The target is a toxin from Enterococcus, or possibly one domain of it, and the binder is a 72-residue helical minibinder. Every structure and every effect on binding described here is a computer prediction, and none has been measured.

Target sequence: MDFISKELYFEAFNLSNELIKEVAYYSLENIQQVKCFDIEKYVKEVEDVEFVEYTFQKQLRRRMLGSTSKVYNEVIITTNKELMLERKNFTKMHEVTHYYIDIPKINSNTHTFSDMILENSYFPEE

Starting binder: NRSPAGIYLLRLIANGDILANMANNPSFSPEIREDAREILEETASKIRELIESGELTPEERAEAREYLRELQ

Predicted structure:
Amino acid sequence: MDFISKELYFEAFNLSNELIKEVAYYSLENIQQVKCFDIEKYVKEVEDVEFVEYTFQKQLRRRMLGSTSKVYNEVIITTNKELMLERKNFTKMHEVTHYYIDIPKINSNTHTFSDMILENSYFPEE
Amino acid sequence: NRSPAGIYLLRLIANGDILANMANNPSFSPEIREDAREILEETASKIRELIESGELTPEERAEAREYLRELQ
């Protein structure tokens, strides 16, 4: 099963010290000043990964956090556009983990790791 | 090196794969799975339109046709 519970999702989010050092160097930042945006920019520009925010339709909009897709020689990280901002950033970092750990293991032309919502607490309240 | 049409194709395929994952996930209700299938069919139609548009390279058209075949 590709689902990650909310608690495991938070615990499984982990970027290596080596990645953070590379990001700091690329961004001309101290390691302690590296932010999610800096990591996203590095992965976008150095790894050539596409980041897309997508509005899921109908009932699907309340069930998706994000996904990492291999599509032939390209990788696309998709995030649910309707997530609260802090959760969007956290989701993107989790999907970056799929890019570094899981995508290299895939031999097929297309494959997607999807992370789905078990609760509605990730959406903005009005 | 992909054109805007080629980038659009990659996005459509990624969306299609996400929707297929949702449509085939037994943790979702039948209603949610059917919604995913409906949107997947719309996505497949957009891929077919893109193939016929003449905007894709021969290699990109082959990728698109292969993906549509895998959806069957």
């Amino acid at each position: 099963m590709d689902f990650i519970s909310k608690e495991l999702y938070f615990e499984a989010f982990n970027l290596s010290n080596e990645l953070i050092k590379e990001v700091a160097y690329y961004s001309l930042e101290n390691i302690q000043q590296v932010k999610c945006f800096d990591i996203e920019k590095y992965v976008k520009e150095v790894e050539d990964v596409e980041f897309v925010e997508y509005t899921f339709q109908k009932q699907l909009r309340r069930r998706m956090l994000g996904s990492t897709s291999k599509v032939y020689n390209e990788v696309i990280i998709t995030t649910n556009k309707e997530l609260m901002l802090e959760r969007k950033n956290f989701t993107k970092m989790h999907e970056v983990t799929h890019y570094y750990i899981d995508i290299p293991k895939i031999n097929s032309n297309t494959h997607t790791f999807s992370d789905m919502i078990l609760e509605n607490s990730y959406f903005p309240e009005e | 090196n992909r054109s805007p049409a080629g980038i659009y194709l990659l996005r459509l395929i990624a969306n299609g794969d996400i929707l297929a994952n949702m449509a085939n996930n037994p943790s979702f209700s039948p209603e949610i799975r059917e919604d995913a299938r409906e949107i997947l069919e719309e996505t497949a139609s957009k891929i077919r339109e893109l193939i016929e548009s003449g905007e894709l390279t021969p290699e990109e058209r082959a990728e698109a046709r292969e993906y549509l075949r895998e959806l069957q």

The site spans several target strands, carrying Tyr54, Val71, Ile76 and Thr112, and a neighboring stretch of loop and helix with Phe56, Leu60 and Met64. Charged target residues, including Glu50, Glu74, Lys58 and Arg63, lie around this largely nonpolar surface. The binder's first helix lies along the strands, its second meets the target from Gln57 to Arg63, and its third reaches target Tyr72. Each step swaps binder residues in the baseline, the best design so far.

With p.Asn15Arg + p.Ile39Glu, predicted affinity rises. Arg15, in the first helix, rests against target Tyr54 as asparagine did. In the second helix, Ile39 lay against target Gln57 and Leu60, whereas Glu39 hydrogen-bonds to Tyr54 and the Gln57 backbone. A polar tip may suit this edge of the site, though neither swap is tested alone. Both enter the baseline.

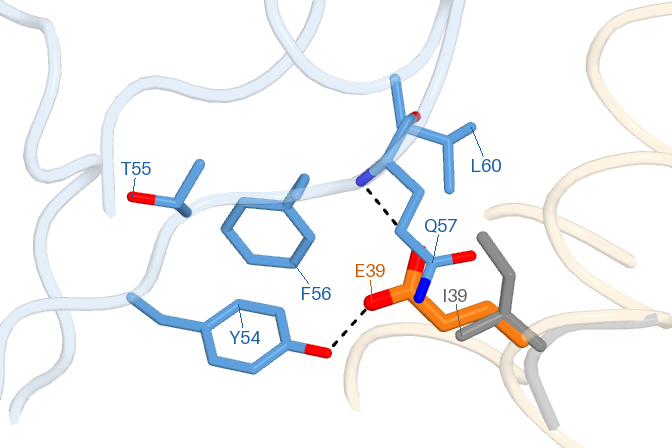
The p.Ile39Glu swap near target Tyr54, Phe56, Gln57 and Leu60, with the old side chain gray, the new one orange and target residues blue. Dashes in these pictures mark polar contacts in a single prediction; some don't hold up in repeat predictions, and the text doesn't count them.

The pair p.Asn25Lys + p.Glu63Gln comes out ahead in the prediction. Binder loop residue 25, which only grazed target Leu118, now lies against Met116. In the third helix, Gln63 keeps glutamate's contact and backbone hydrogen bond with target Tyr72. Elsewhere, binder Arg2 gains a salt bridge to target Glu74, while Arg15 and Glu39 leave Tyr54. The benefit may be indirect, and both swaps are carried forward.

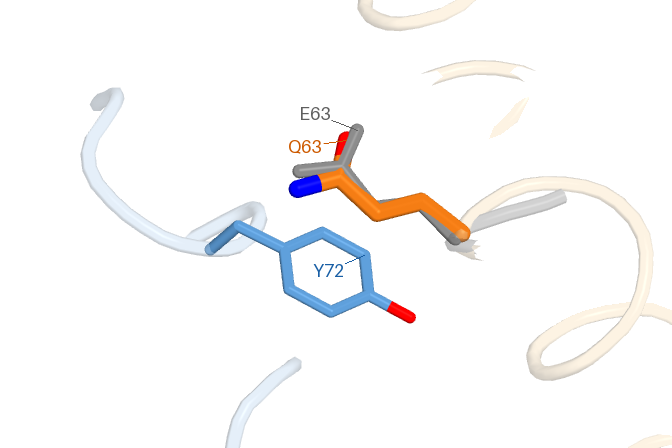
The p.Glu63Gln swap beside target Tyr72.

The variant p.Glu38His + p.Tyr67His is predicted to bind more weakly. Binder Glu38 formed a salt bridge with target Lys58, and binder Tyr67 leaned on target Thr110. Neither histidine holds a lasting contact, and a mostly neutral ring is probably a poor substitute for an acid facing lysine. The baseline stands.

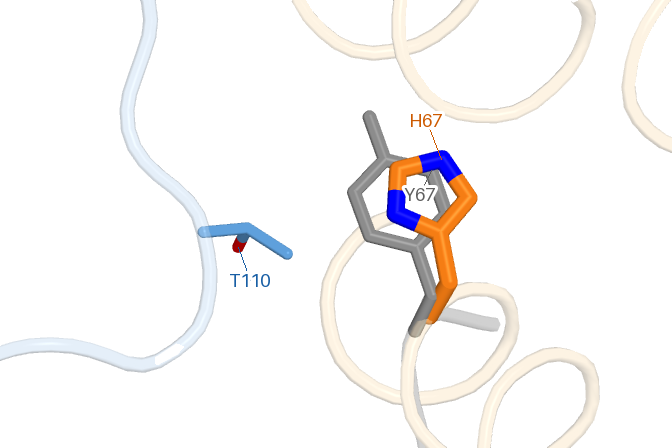
The p.Tyr67His swap beside target Thr110.

For p.Ala14Met + p.Glu39Asn, predicted affinity falls sharply. Binder Ala14 sat against target Ile76, and methionine reaches Thr78 as well, but binder Ile18 loses Thr78, which suggests crowding in the first helix. The shorter Asn39 gives up glutamate's contacts with target Phe56, Gln57 and Leu60. Either could contribute, and neither is kept.

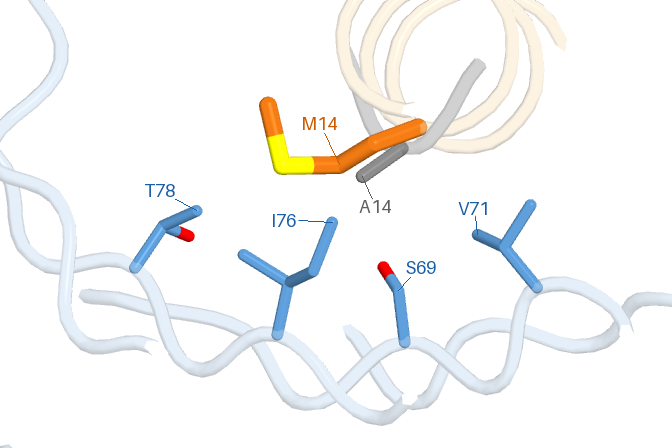
The p.Ala14Met swap among target Ser69, Val71, Ile76 and Thr78.

The combination p.Asp17His + p.Gln63Ile is predicted to be very harmful. Binder Asp17 hydrogen-bonded to both the side chain and the backbone of target Thr112. Histidine spreads across Thr110, His111 and Thr112 but drops the backbone bond. Binder Ile63 still touches target Tyr72 without its hydrogen bond, and binder Glu66 loses its bonds to Tyr72 and Asn109. Wider contact apparently does not repay these losses, and the pair is discarded.

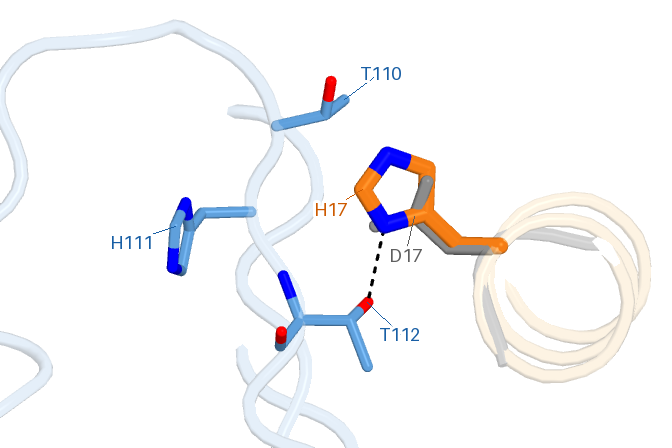
The p.Asp17His swap alongside target Thr110, His111 and Thr112.

With p.Glu39Val + p.Glu66Phe, predicted affinity is essentially unchanged. Binder Val39 trades the bond to the target's Gln57 backbone for nonpolar contact with Gln57, Lys58 and Leu60. Binder Phe66 merely brushes target Tyr72 and Asn109, to which glutamate hydrogen-bonded. These bonds thus seem dispensable here, but the baseline stays.

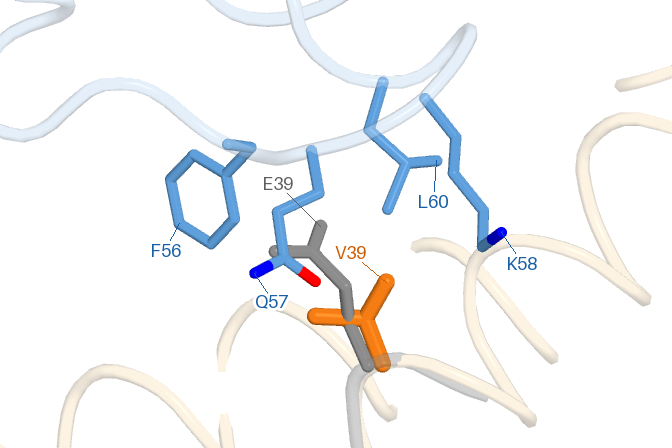
The p.Glu39Val swap near target Phe56, Gln57, Lys58 and Leu60.

The pair p.Arg2Glu + p.Glu42Gln comes out far behind in the prediction. No reliable placement emerges for this variant, so its contacts cannot be read. In the baseline, binder Arg2 pairs with target Glu74, while binder Glu42 only skims Gln57. Setting one acid against another is the likelier cause, and neither swap is retained.

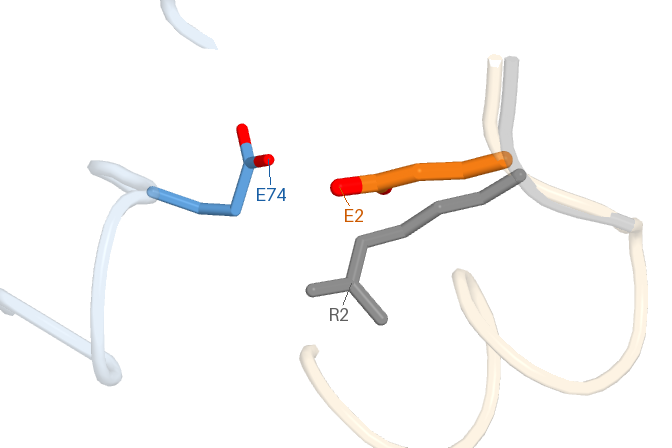
The p.Arg2Glu swap beside target Glu74, with the variant overlaid on the earlier design's pose.

Together, p.Met22Phe + p.Glu39Ile are predicted to be harmful. Binder Met22, in the first helix, nestles among target Phe56, Leu60, Met64 and Met116. Phenylalanine gains target Arg63 but loses Phe56, perhaps because a rigid ring fits less well than a flexible chain. Binder Ile39 touches only Gln57, without a hydrogen bond. The baseline is unchanged.

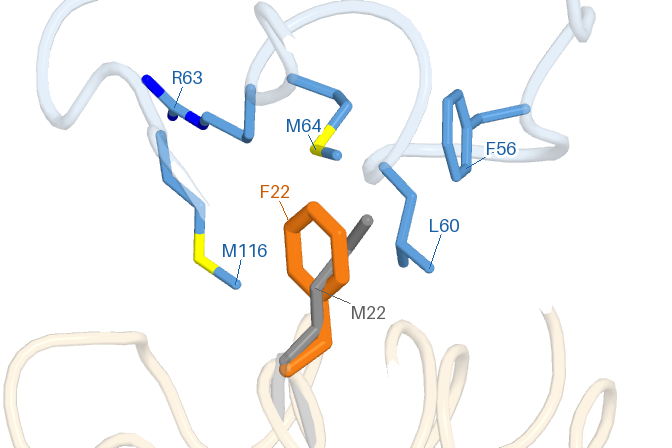
The p.Met22Phe swap among target Phe56, Leu60, Arg63, Met64 and Met116.

The variant p.Ala14Asp + p.Ile32Phe is predicted to bind far more weakly. Its position on the target is too uncertain to assign contacts. Aspartate would put a charge where binder Ala14 meets nonpolar target Ile76, and phenylalanine would add bulk where binder Ile32, in the second helix, meets target Gln59. Either might disrupt the fit, and both are dropped.

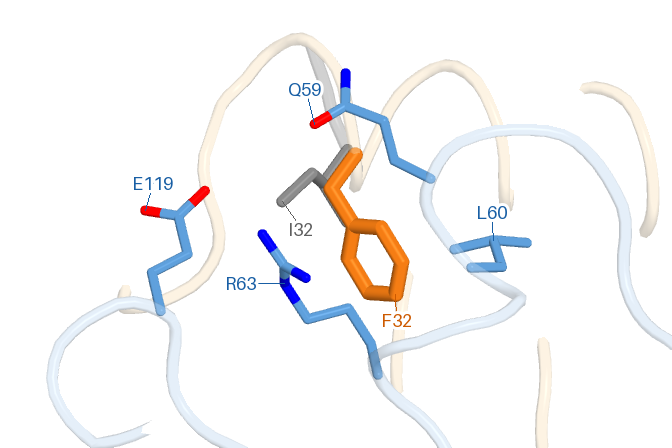
The p.Ile32Phe swap near target Gln59, Leu60, Arg63 and Glu119, with the variant superimposed on the earlier design's pose.

The loop swaps p.Lys25Gly + p.Phe28Leu are predicted to be harmless. Glycine gives up lysine's contact with target Met116, and leucine keeps Met116 but loses the ring's contacts with target Arg63 and Leu118. This binder loop appears tolerant of smaller side chains, though with no gain the baseline remains.

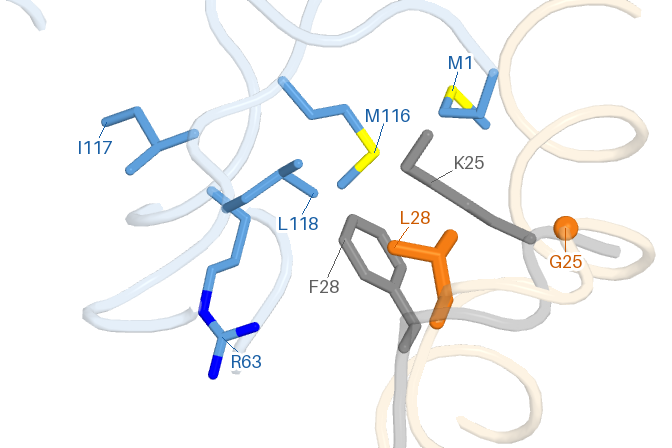
The p.Lys25Gly and p.Phe28Leu swaps near target Arg63, Met116, Ile117 and Leu118.

Predicted affinity falls steeply with p.Arg2Glu + p.Glu39Asp. Binder Glu2 sits close to target Glu74, replacing a salt bridge with like charges. Binder Asp39 touches only target Gln57 and no longer bonds to its backbone. Both variants carrying Glu2 fare badly, which points toward repulsion without isolating it. The pair is set aside.

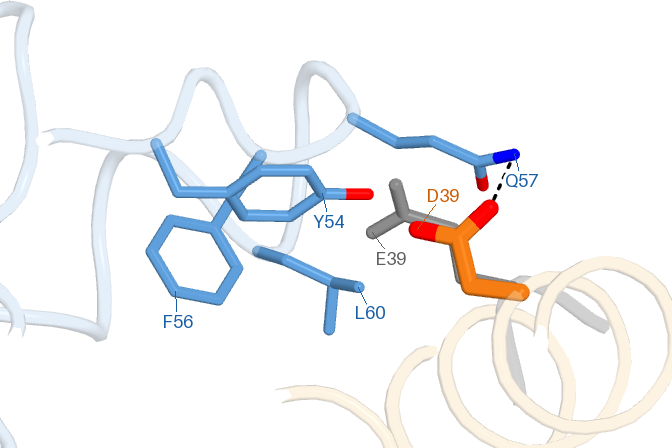
The p.Glu39Asp swap near target Tyr54, Phe56, Gln57 and Leu60.

The variant p.Ile7Lys + p.Ile32Glu is predicted to bind more tightly. Binder Ile7 hardly reached target Glu50, and lysine makes no stable contact. Binder Glu32 keeps isoleucine's contact with target Gln59 and adds a salt bridge to Arg63, while binder Glu39 regains its bond to Tyr54. The new charge pair is the most plausible source of the gain, though Lys7 may contribute. Both swaps join the baseline.

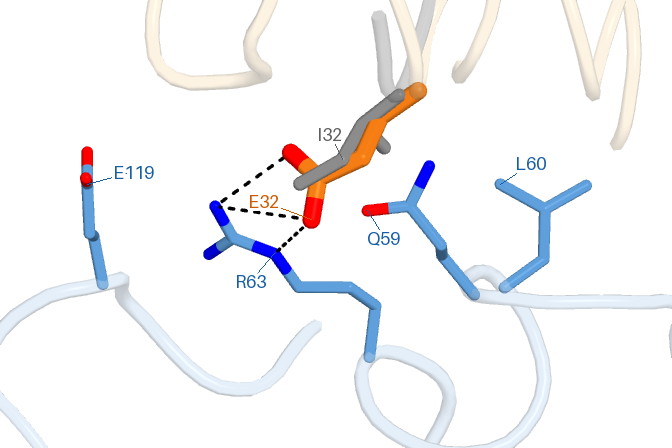
The p.Ile32Glu swap near target Gln59, Leu60, Arg63 and Glu119.

The pair p.Leu19Phe + p.Glu39Asp comes out level in the prediction. In the first helix, Phe19 extends leucine's contact with target Phe56 to Tyr54 and Leu60. Binder Asp39 loses the bonds to Tyr54 and Gln57 and scarcely reaches the target. The ring may offset that loss, or the loss may be small, which would fit Glu2 being the main problem in its pairing with Asp39. Neither swap is adopted.

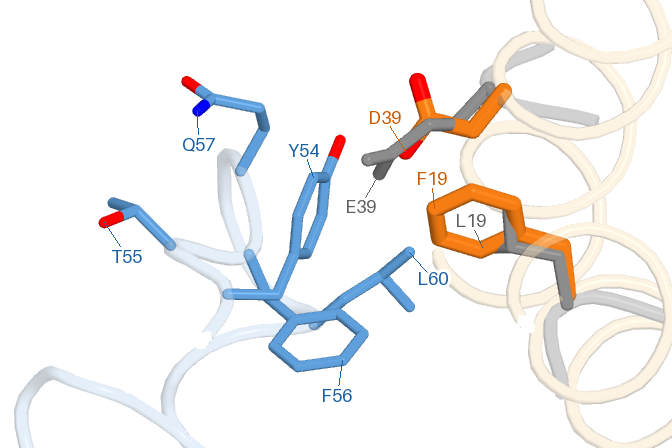
The p.Leu19Phe and p.Glu39Asp swaps near target Tyr54, Thr55, Phe56, Gln57 and Leu60.

For p.Arg2Lys + p.Arg15Gln, predicted affinity holds steady. Binder Lys2 stays against target Glu74 without the salt bridge, and binder Gln15 rests on Tyr54 as arginine did. Avoiding an acid at binder position 2 may therefore matter more than the bridge itself. The baseline keeps both arginines.

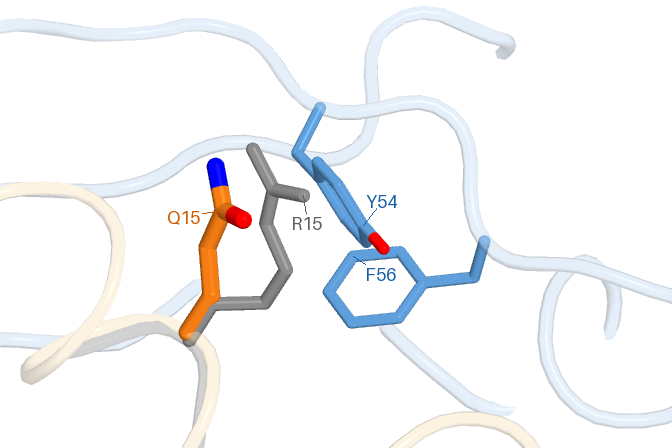
The p.Arg15Gln swap beside target Tyr54 and Phe56.

The first-helix swaps p.Leu10Met + p.Ile13Val are predicted to be neutral. Both positions still cover target Val71, with methionine touching Tyr72 where leucine touched Glu74. This patch seems to accept nonpolar side chains of somewhat different shapes, and the baseline stays as it is.

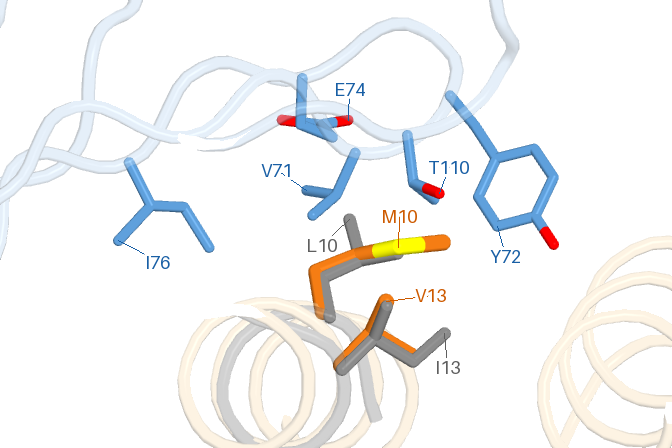
The p.Leu10Met and p.Ile13Val swaps near target Val71, Tyr72, Glu74, Ile76 and Thr110.

With p.Ile18Leu + p.Glu32Leu, the design comes out behind in the prediction. Binder Leu18 keeps target Phe56, Met64 and Ser67 but shifts from Thr78 toward Thr112 and Ser114, and binder Asn21 loses its bond to Ser114. Binder Leu32 lies against target Gln59 and Leu60 and forfeits the Arg63 salt bridge. This fits a preference for an acid there, although the altered shape at position 18 could also be responsible. Neither swap is kept.

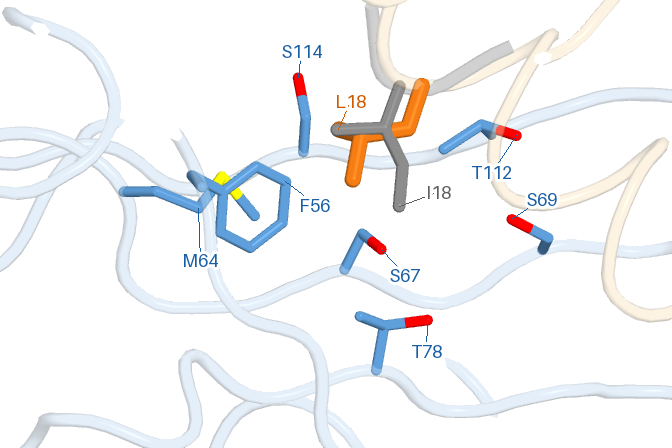
The p.Ile18Leu swap among target Phe56, Met64, Ser67, Thr78, Thr112 and Ser114.

The pair p.Gln63Met + p.Glu66Ile leaves predicted affinity about the same. Binder Met63 stays against target Tyr72 and Ile66 only grazes it, and neither hydrogen-bonds to it. These bonds again look expendable, hinting that His17, or isoleucine's branched shape, was behind the drop with p.Asp17His + p.Gln63Ile. The baseline is retained.

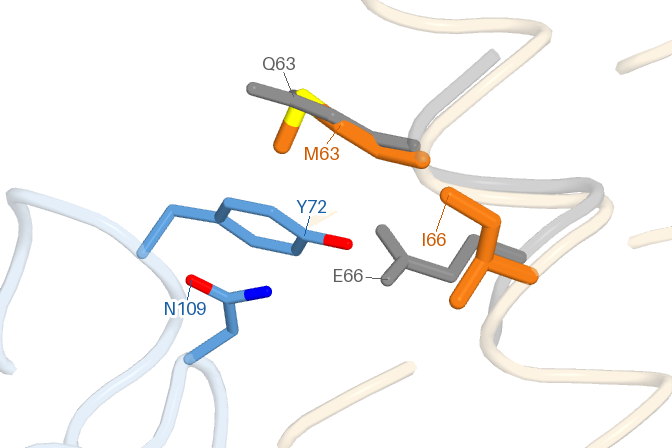
The p.Gln63Met and p.Glu66Ile swaps near target Tyr72 and Asn109.

The best design carries p.Ile7Lys + p.Asn15Arg + p.Asn25Lys + p.Ile32Glu + p.Ile39Glu + p.Glu63Gln. It is predicted to bind far more tightly than the starting binder, and its interface is modelled with confidence.

Final binder: NRSPAGKYLLRLIARGDILANMANKPSFSPEEREDAREELEETASKIRELIESGELTPEERAQAREYLRELQ

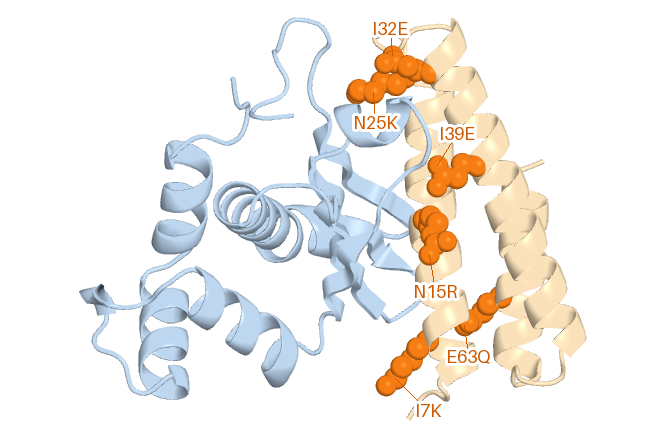
The whole final complex, with the target pale blue, the binder pale orange and the side chains that differ from the start as orange spheres.

Because the swaps come in pairs, preferences at single positions are inferences. The predictions favor a nonpolar core on the binder's first helix: aliphatic residues at 10 and 13 over target Val71, a small Ala14 against Ile76, and Ile18 and flexible Met22 against Phe56 and Met64. Beside this core, binder Asp17 and Asn21 supply hydrogen bonds to target Thr112 and Ser114. At the rim, the predictions favor complementary charge, with binder Glu32 facing target Arg63, Glu38 facing Lys58, and a basic residue at 2 facing Glu74. Binder Arg11 also pairs with target Glu50, though it is never varied. Binder Glu39 can bond to target Tyr54 and Gln57 but is replaceable in some pairings, and binder positions 15, 19, 25, 28, 63 and 66 show latitude as well. The changes to avoid, on these predictions, are an acid at binder position 2, bulk or charge at 14, histidine at 17, reshaping the core at 18 or 22, and removing the acids at 32 and 38.